A histidine sits in a loop between helical stretches of the target, a KTSC domain-containing protein from Flavobacteriaceae, with greasy and charged side chains on either side. The binder is a nanobody of 122 residues. All structures and outcomes here are computed, so even the plausible ones remain unmeasured predictions.

Target: MRSILMLLLLFLASNNSFSQNYAIPLGTDKYLTCDELETLIVKKCELKYGWDDYELKSSFLEKIKLYSRHTSNFALVKMKDNDSYYVYCNISNDNFELFRVFIETGHNSGKLFNEYISPNKCDCK

Starting nanobody: QVQLQESGGGLVQAGDSLRLSCTTSGSTSRIKVTGWFRQAPGEEREFGASIVYDGKTYYADSVKGRFTISRDNAKNTVYLQMNSLKAEDTAVYYCAALVRLSSGSTDWYYYWGQGTQVTVSS

Folding the sequences together gives this model.
Amino acid sequence: MRSILMLLLLFLASNNSFSQNYAIPLGTDKYLTCDELETLIVKKCELKYGWDDYELKSSFLEKIKLYSRHTSNFALVKMKDNDSYYVYCNISNDNFELFRVFIETGHNSGKLFNEYISPNKCDCK
Amino acid sequence: QVQLQESGGGLVQAGDSLRLSCTTSGSTSRIKVTGWFRQAPGEEREFGASIVYDGKTYYADSVKGRFTISRDNAKNTVYLQMNSLKAEDTAVYYCAALVRLSSGSTDWYYYWGQGTQVTVSS
């Protein structure tokens, strides 16, 4: 069953307080800058996996850290030409684990990042 | 449980081609990735090629352009076509299947075949 009213209610419910859906699993409905979001992820989430430049052997990736809180998965990614971390949100459990297993079995890290992490860049400022 | 049976290994000359097969049986619907790894004498096992359930493929730099991985779902078989073989391709080739243990699990496990010898003489 599909309903226009159901779609309208979903639209209205997501209008303001949930504009950054990824922040709600971190315990806030505030708008966050990317720096604030990074800080909150490090503070509130468990660091599950991490890889440095030596392990990634990539032309553009320097460091990747995968974080989890409850059912929510995040990544912090440092590129070689940028001092700031990029923040990735709402990574599915399957993509989270495939990425980890593929890195650990010698697959190309740049291709893996582009396939499993890059599409989930957080909408932050 | 997943069982893997490799075949197609042998002795060939440099420049030749060889096709390896990996037939899987058991709980094959849980297989997410099938791949080929290889181990030369005195070396660690290294990644060669893999194919994901959705058709995406990955290759080690050392074999890219010479090896092609493919799958026949009707036969539960993954192939490794190895062209322009070199002496340094000499190794035991292992088929491996990455399986999600259950639909709700975050635990994933590799099952390994027993390996097939490929020897490339110059």

Numbering runs sequentially along each chain, not by an antibody scheme. Each round mutates the parent sequence, meaning the best design so far, and is compared with it.

## Round 1: L98F

The binder's Leu98, in CDR3, rests against target Val101. Is the L98F variant predicted to outperform the parent sequence at binding? No, they perform alike. The ring adds target Thr105, but binder Tyr58 loses target Leu112, which may offset it. The parent sequence stays.

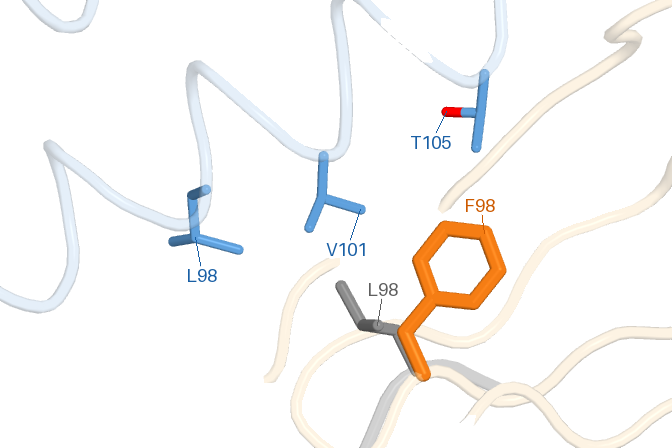
L98F beside target Leu98, Val101 and Thr105, with the old side chain gray, the new one orange and target residues blue. Only one of the repeated predictions is pictured each time, with dashes for its possible hydrogen bonds; a bond that most other predictions lack is treated as absent in the text.

## Round 2: Y58R

In CDR2, the binder's Tyr58 lies against target Phe102, His107, Lys111 and Leu112. Should Y58R be avoided? Yes, predicted binding drops sharply. No reliable binding arrangement emerges. A positive charge probably suits neither the greasy patch nor nearby Lys111.

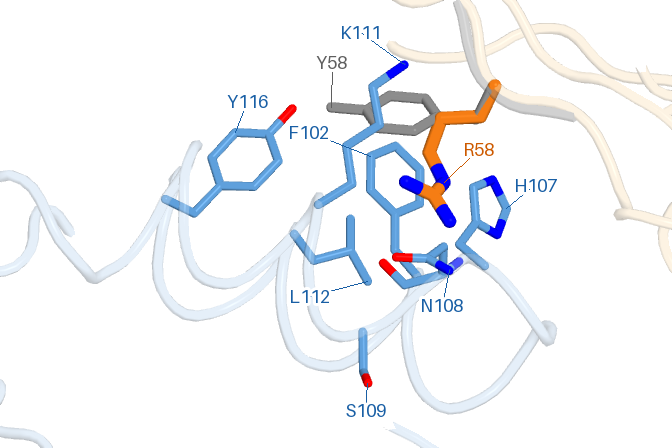
Y58R laid onto the earlier design's pose, near target Phe102, His107, Lys111 and Leu112.

## Round 3: Y58L

Y58L puts leucine in place of that same tyrosine. Is any binding penalty expected? Yes, a penalty. Leucine keeps target Phe102 and His107 but loses Lys111 and Leu112, suggesting that greasiness without a ring's reach is not enough. Tyr58 stays.

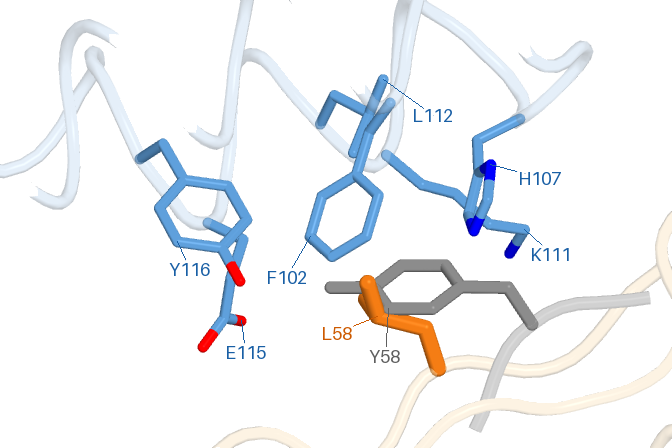
Y58L among target Phe102, His107, Lys111 and Leu112.

## Round 4: L98F and W108Y

In CDR3, binder Leu98 touches target Val101, while Trp108 covers target Asp94, Glu97 and Leu98. Gain, loss or no change from L98F with W108Y? No predicted change.

Phe98 meets target Glu97, Leu98 and Val101, and Tyr108 hydrogen-bonds to Asp94 and the backbone of Asn93 and Asp94. However, binder Ser50 loses its hydrogen bond to target His107, so gains and losses may cancel. Neither mutation is kept.

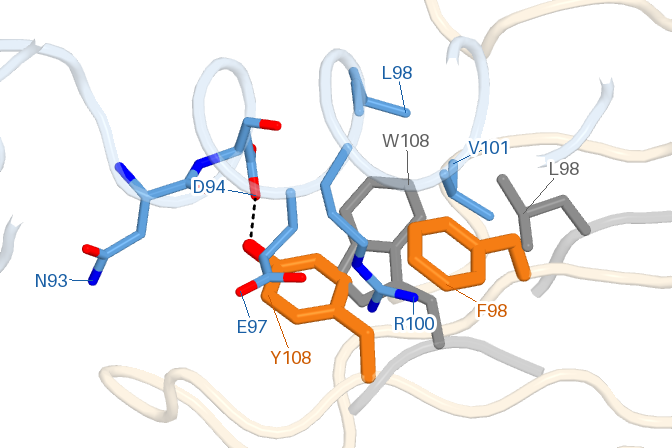
W108Y and L98F with target Asn93, Asp94, Glu97, Leu98 and Val101.

## Round 5: Y58F

Y58F removes the hydroxyl from the binder ring that touches target Phe102, His107, Lys111 and Leu112. What is the net effect on predicted binding? A net gain. Phenylalanine keeps those neighbors and adds Glu115 and Tyr116, perhaps settling in better without a polar tip to bury. Phe58 joins the parent sequence.

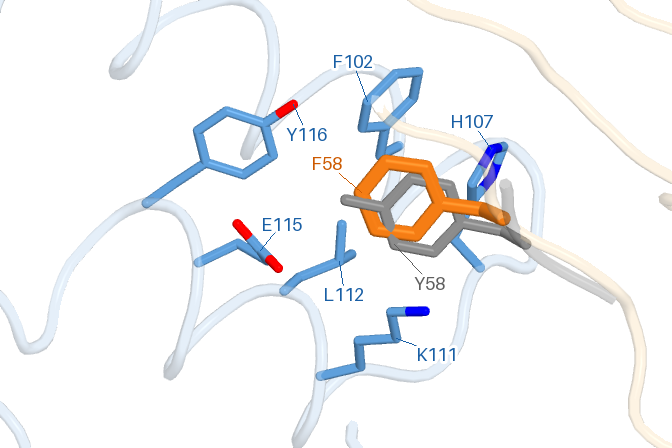
Y58F with target Phe102, His107, Lys111, Leu112, Glu115 and Tyr116.

## Round 6: Y110K

The binder's Tyr110, in CDR3, leans on target Val101 and Thr105. Is Y110K a help, a hindrance or neither for binding? A predicted hindrance. Lysine only grazes Thr105, and its flexible, charged chain is probably a poor cover for this uncharged surface. Tyr110 stays.

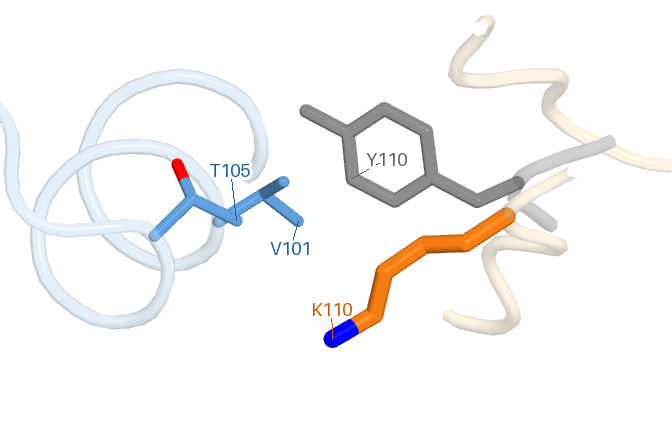
Y110K beside target Val101 and Thr105.

## Round 7: L98F and Y110K

Binder Leu98 and Tyr110 both touch target Val101, and Tyr110 also meets Thr105. Does the variant with L98F and Y110K outperform the parent sequence? No, it is predicted to underperform. Phe98 sits against Thr105, which Lys110 hardly reaches. Since Y110K also loses alone, it is the likelier cause. Both are dropped.

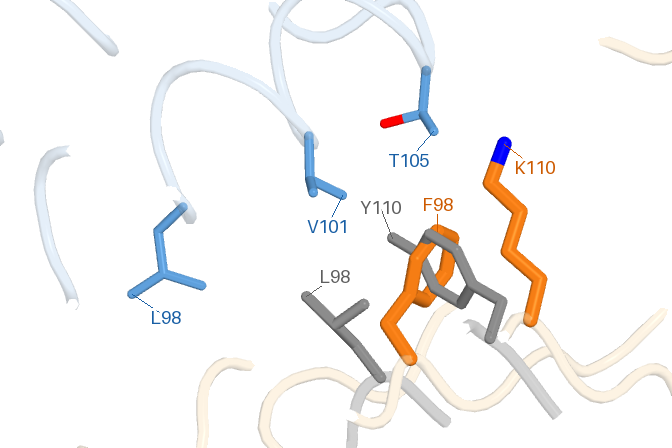
L98F and Y110K near target Leu98, Val101 and Thr105.

## Round 8: F58S

The binder's Phe58 spans target Phe102, His107, Lys111, Leu112, Glu115 and Tyr116. Should F58S be avoided? Yes, modelled binding falls steeply. The nanobody finds no dependable position, presumably because small, polar serine leaves the patch uncovered.

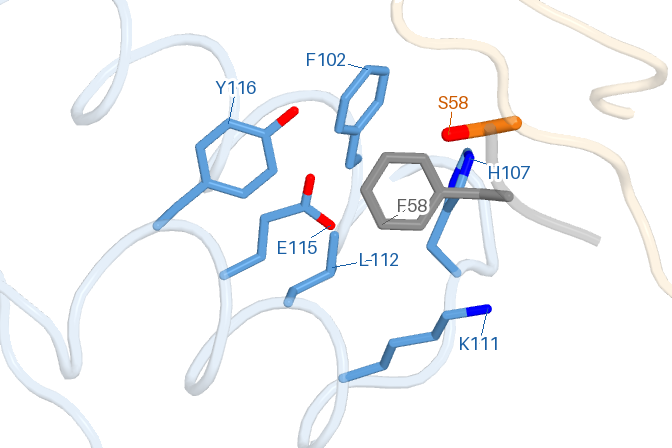
F58S with target Phe102, His107, Leu112 and Tyr116.

## Round 9: Y53R and Y110G

Binder Tyr53, in CDR2, has no lasting target contact, while Tyr110 touches target Val101 and Thr105. Any binding penalty from Y53R with Y110G? Yes, a predicted penalty. Neither new residue holds on to the target. Losing the Tyr110 ring is a plausible cause, but this round cannot separate the mutations. The parent sequence stands.

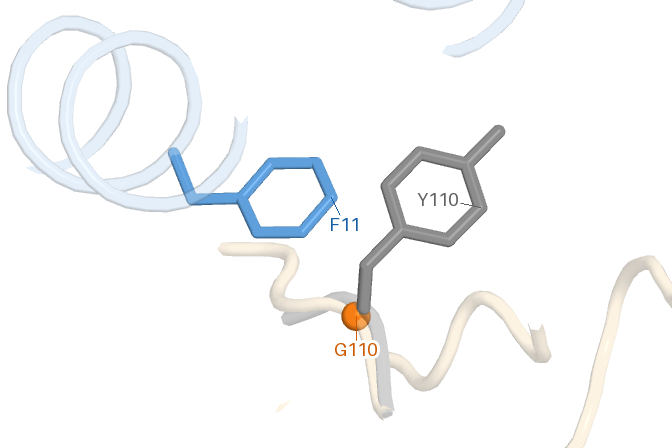
Y110G, with the old binder laid onto the new pose and target Phe11 drawn.

## Round 10: T106S

The binder's Thr106, in CDR3, just brushes target Glu97. Gain, loss or no change from T106S? No change in computed binding. Serine brushes target Arg100 instead, and the missing methyl group seems to matter little at this edge of the interface. Thr106 stays.

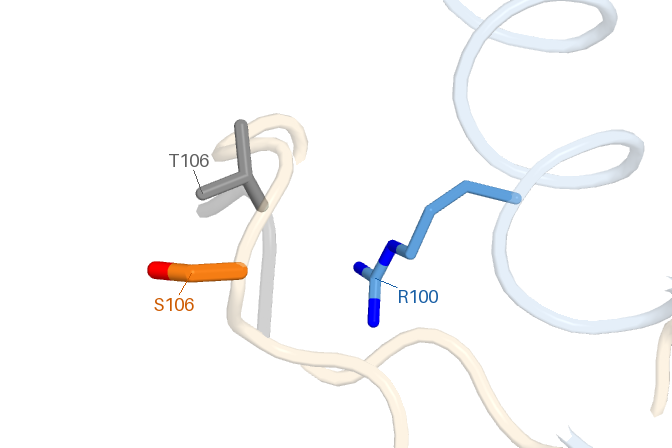
T106S near target Arg100, with the old binder laid onto the new pose.

## Round 11: Y110N

Y110N replaces the binder ring over target Val101 and Thr105 with asparagine. What is the net effect on binding? A large predicted loss, and no trustworthy complex. Like lysine and glycine, asparagine lacks a broad, flat face, though the contacts do not explain why it fares worst.

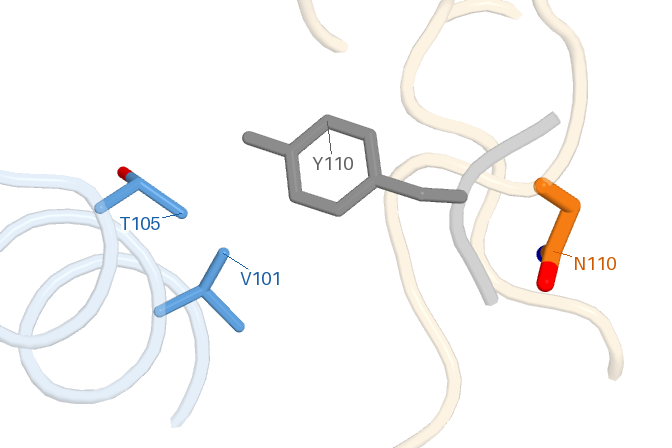
Y110N beside target Val101 and Thr105.

## Round 12: L98F

Binder Leu98 still touches target Val101, but the parent sequence now carries Phe58. What is the verdict on L98F here: help, hindrance or neither? A predicted help.

The ring covers target Val101 and Thr105, and salt bridges form from binder Lys56 to target Glu115 and binder Asp61 to target Lys111. Phe58 gives up Lys111 and Glu115. The same mutation is neutral in round 1, so its value apparently depends on how the rest of the nanobody sits. Phe98 is carried forward.

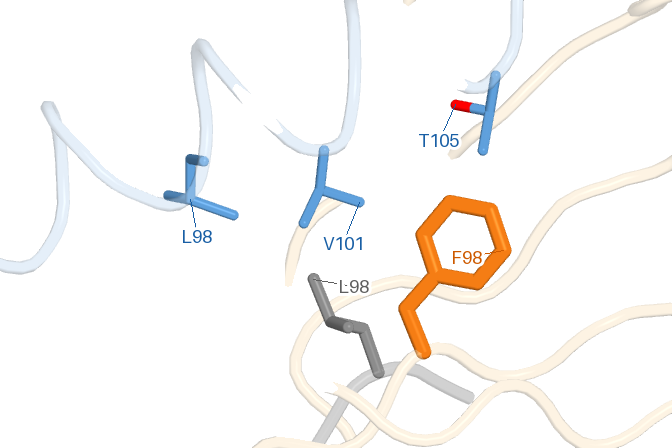
L98F with target Leu98, Val101 and Thr105.

## Round 13: W108Y

The binder's Trp108 now hydrogen-bonds to target Glu97 and lies against Glu97, Leu98 and Val101. Does the W108Y variant outperform the parent sequence? No, its predicted binding is far weaker.

Tyrosine keeps those neighbors but loses the hydrogen bond, and the salt bridge from binder Asp61 to target Lys111 disappears. In round 4, tyrosine makes substitute bonds around target Asp94; their absence here may explain the difference. Trp108 stays.

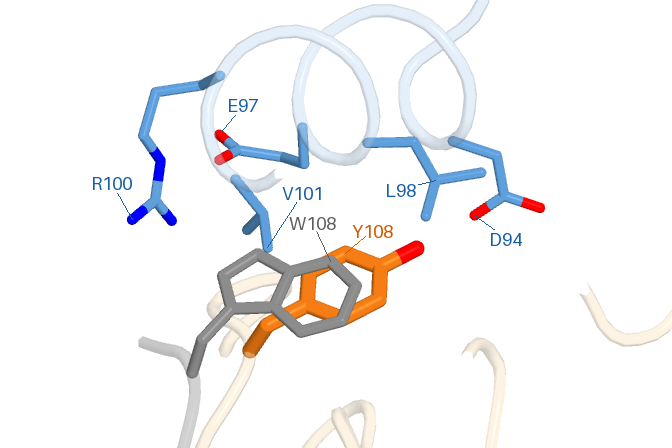
W108Y with target Asp94, Glu97, Leu98 and Val101.

## Round 14: V52F and R100K

Binder Val52, in CDR2, touches only target Phe102. Binder Arg100, in CDR3, forms a salt bridge with target Asp94 and rests on Glu97. Should V52F with R100K be avoided? No, the pair boosts predicted binding.

Phe52 reaches target Leu98, Phe102, His107, Leu112 and Tyr116, probably filling space that valine leaves open, while Lys100 keeps the salt bridge. Binder Tyr53 now meets target Leu98, and binder Asp54 hydrogen-bonds to Tyr116. This round alone cannot divide the credit, and both mutations enter the parent sequence.

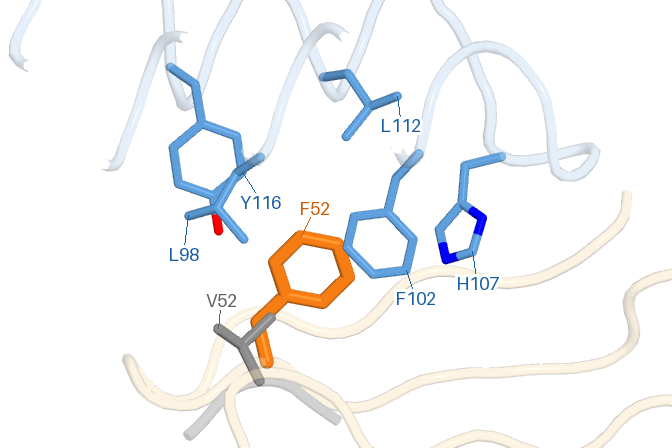
V52F among target Leu98, Phe102, His107, Leu112 and Tyr116.

## Round 15: Y53L

The binder's Tyr53 now rests on target Leu98. Any binding penalty from Y53L? Yes, a heavy one is predicted. Leucine makes no lasting contact, and binder Trp108 loses its hydrogen bond to target Glu97. The tyrosine may therefore help position other parts of the interface, and it stays.

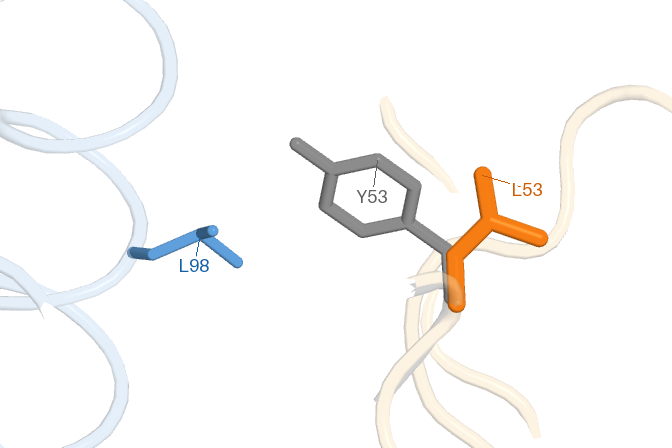
Y53L near target Leu98.

## Round 16: F52V

F52V restores valine where binder Phe52 touches target Leu98, Phe102, His107, Leu112 and Tyr116, leaving Lys100 in place. Gain, loss or no change? A predicted loss. Valine reaches only Phe102, and binder Tyr53 and Asp54 lose their new contacts. This isolates a benefit from Phe52, which is retained.

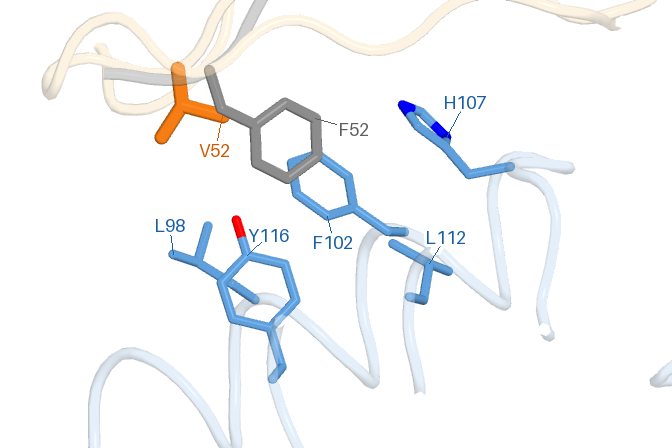
F52V among target Leu98, Phe102, His107, Leu112 and Tyr116.

## Round 17: Y53R

Y53R puts arginine where binder Tyr53 meets target Leu98. What is the net effect on expected binding? A net loss. Like leucine, arginine makes no stable contact, and the bond from binder Trp108 to target Glu97 goes. A ring seems to suit this position, though the contacts do not explain why arginine costs less than leucine. Tyr53 stays.

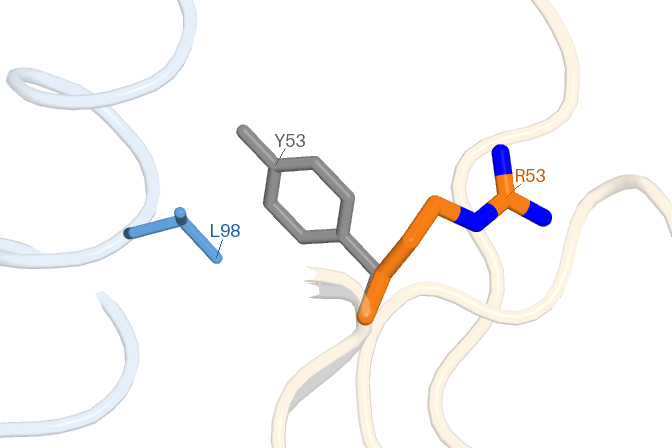
Y53R near target Leu98.

## What the target wants

The best design comes from round 14 and carries V52F, Y58F, L98F and R100K. It is predicted to bind far better than the starting nanobody, with a confidently modelled interface.

Final nanobody: QVQLQESGGGLVQAGDSLRLSCTTSGSTSRIKVTGWFRQAPGEEREFGASIFYDGKTFYADSVKGRFTISRDNAKNTVYLQMNSLKAEDTAVYYCAAFVKLSSGSTDWYYYWGQGTQVTVSS

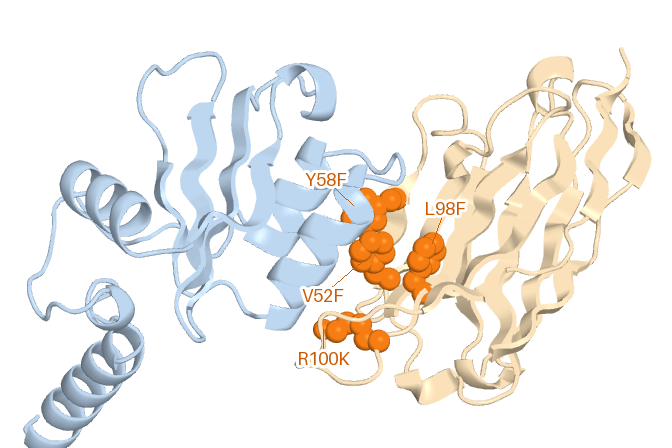
The whole final complex, with the target pale blue, the binder pale orange and side chains that differ from the start as orange spheres.

Above all, the predictions favor aromatic rings over the target's Leu98, Val101, Phe102, His107, Leu112 and Tyr116. That means phenylalanine at binder positions 52 and 58, tyrosine at 53 and tryptophan at 108. Phenylalanine at 98 helps once Phe58 is present, and finally rests on target Phe102.

Polar contacts surround these rings. Binder Ser50, Asp54 and Trp108 hydrogen-bond to target His107, Tyr116 and Glu97, respectively, while binder Lys56 and Lys100 pair with target Glu115 and Asp94. Of these, positions 50, 54 and 56 go untested. Binder position 106 accepts threonine or serine.

The predictions argue against arginine, serine or leucine at binder position 58, valine at 52, and leucine or arginine at 53. They also discourage tyrosine at 108 once Phe58 and Phe98 are both in place. Tyr110 is best left alone: although it is not among the final design's main contacts, every variant that replaces it is predicted to bind more weakly.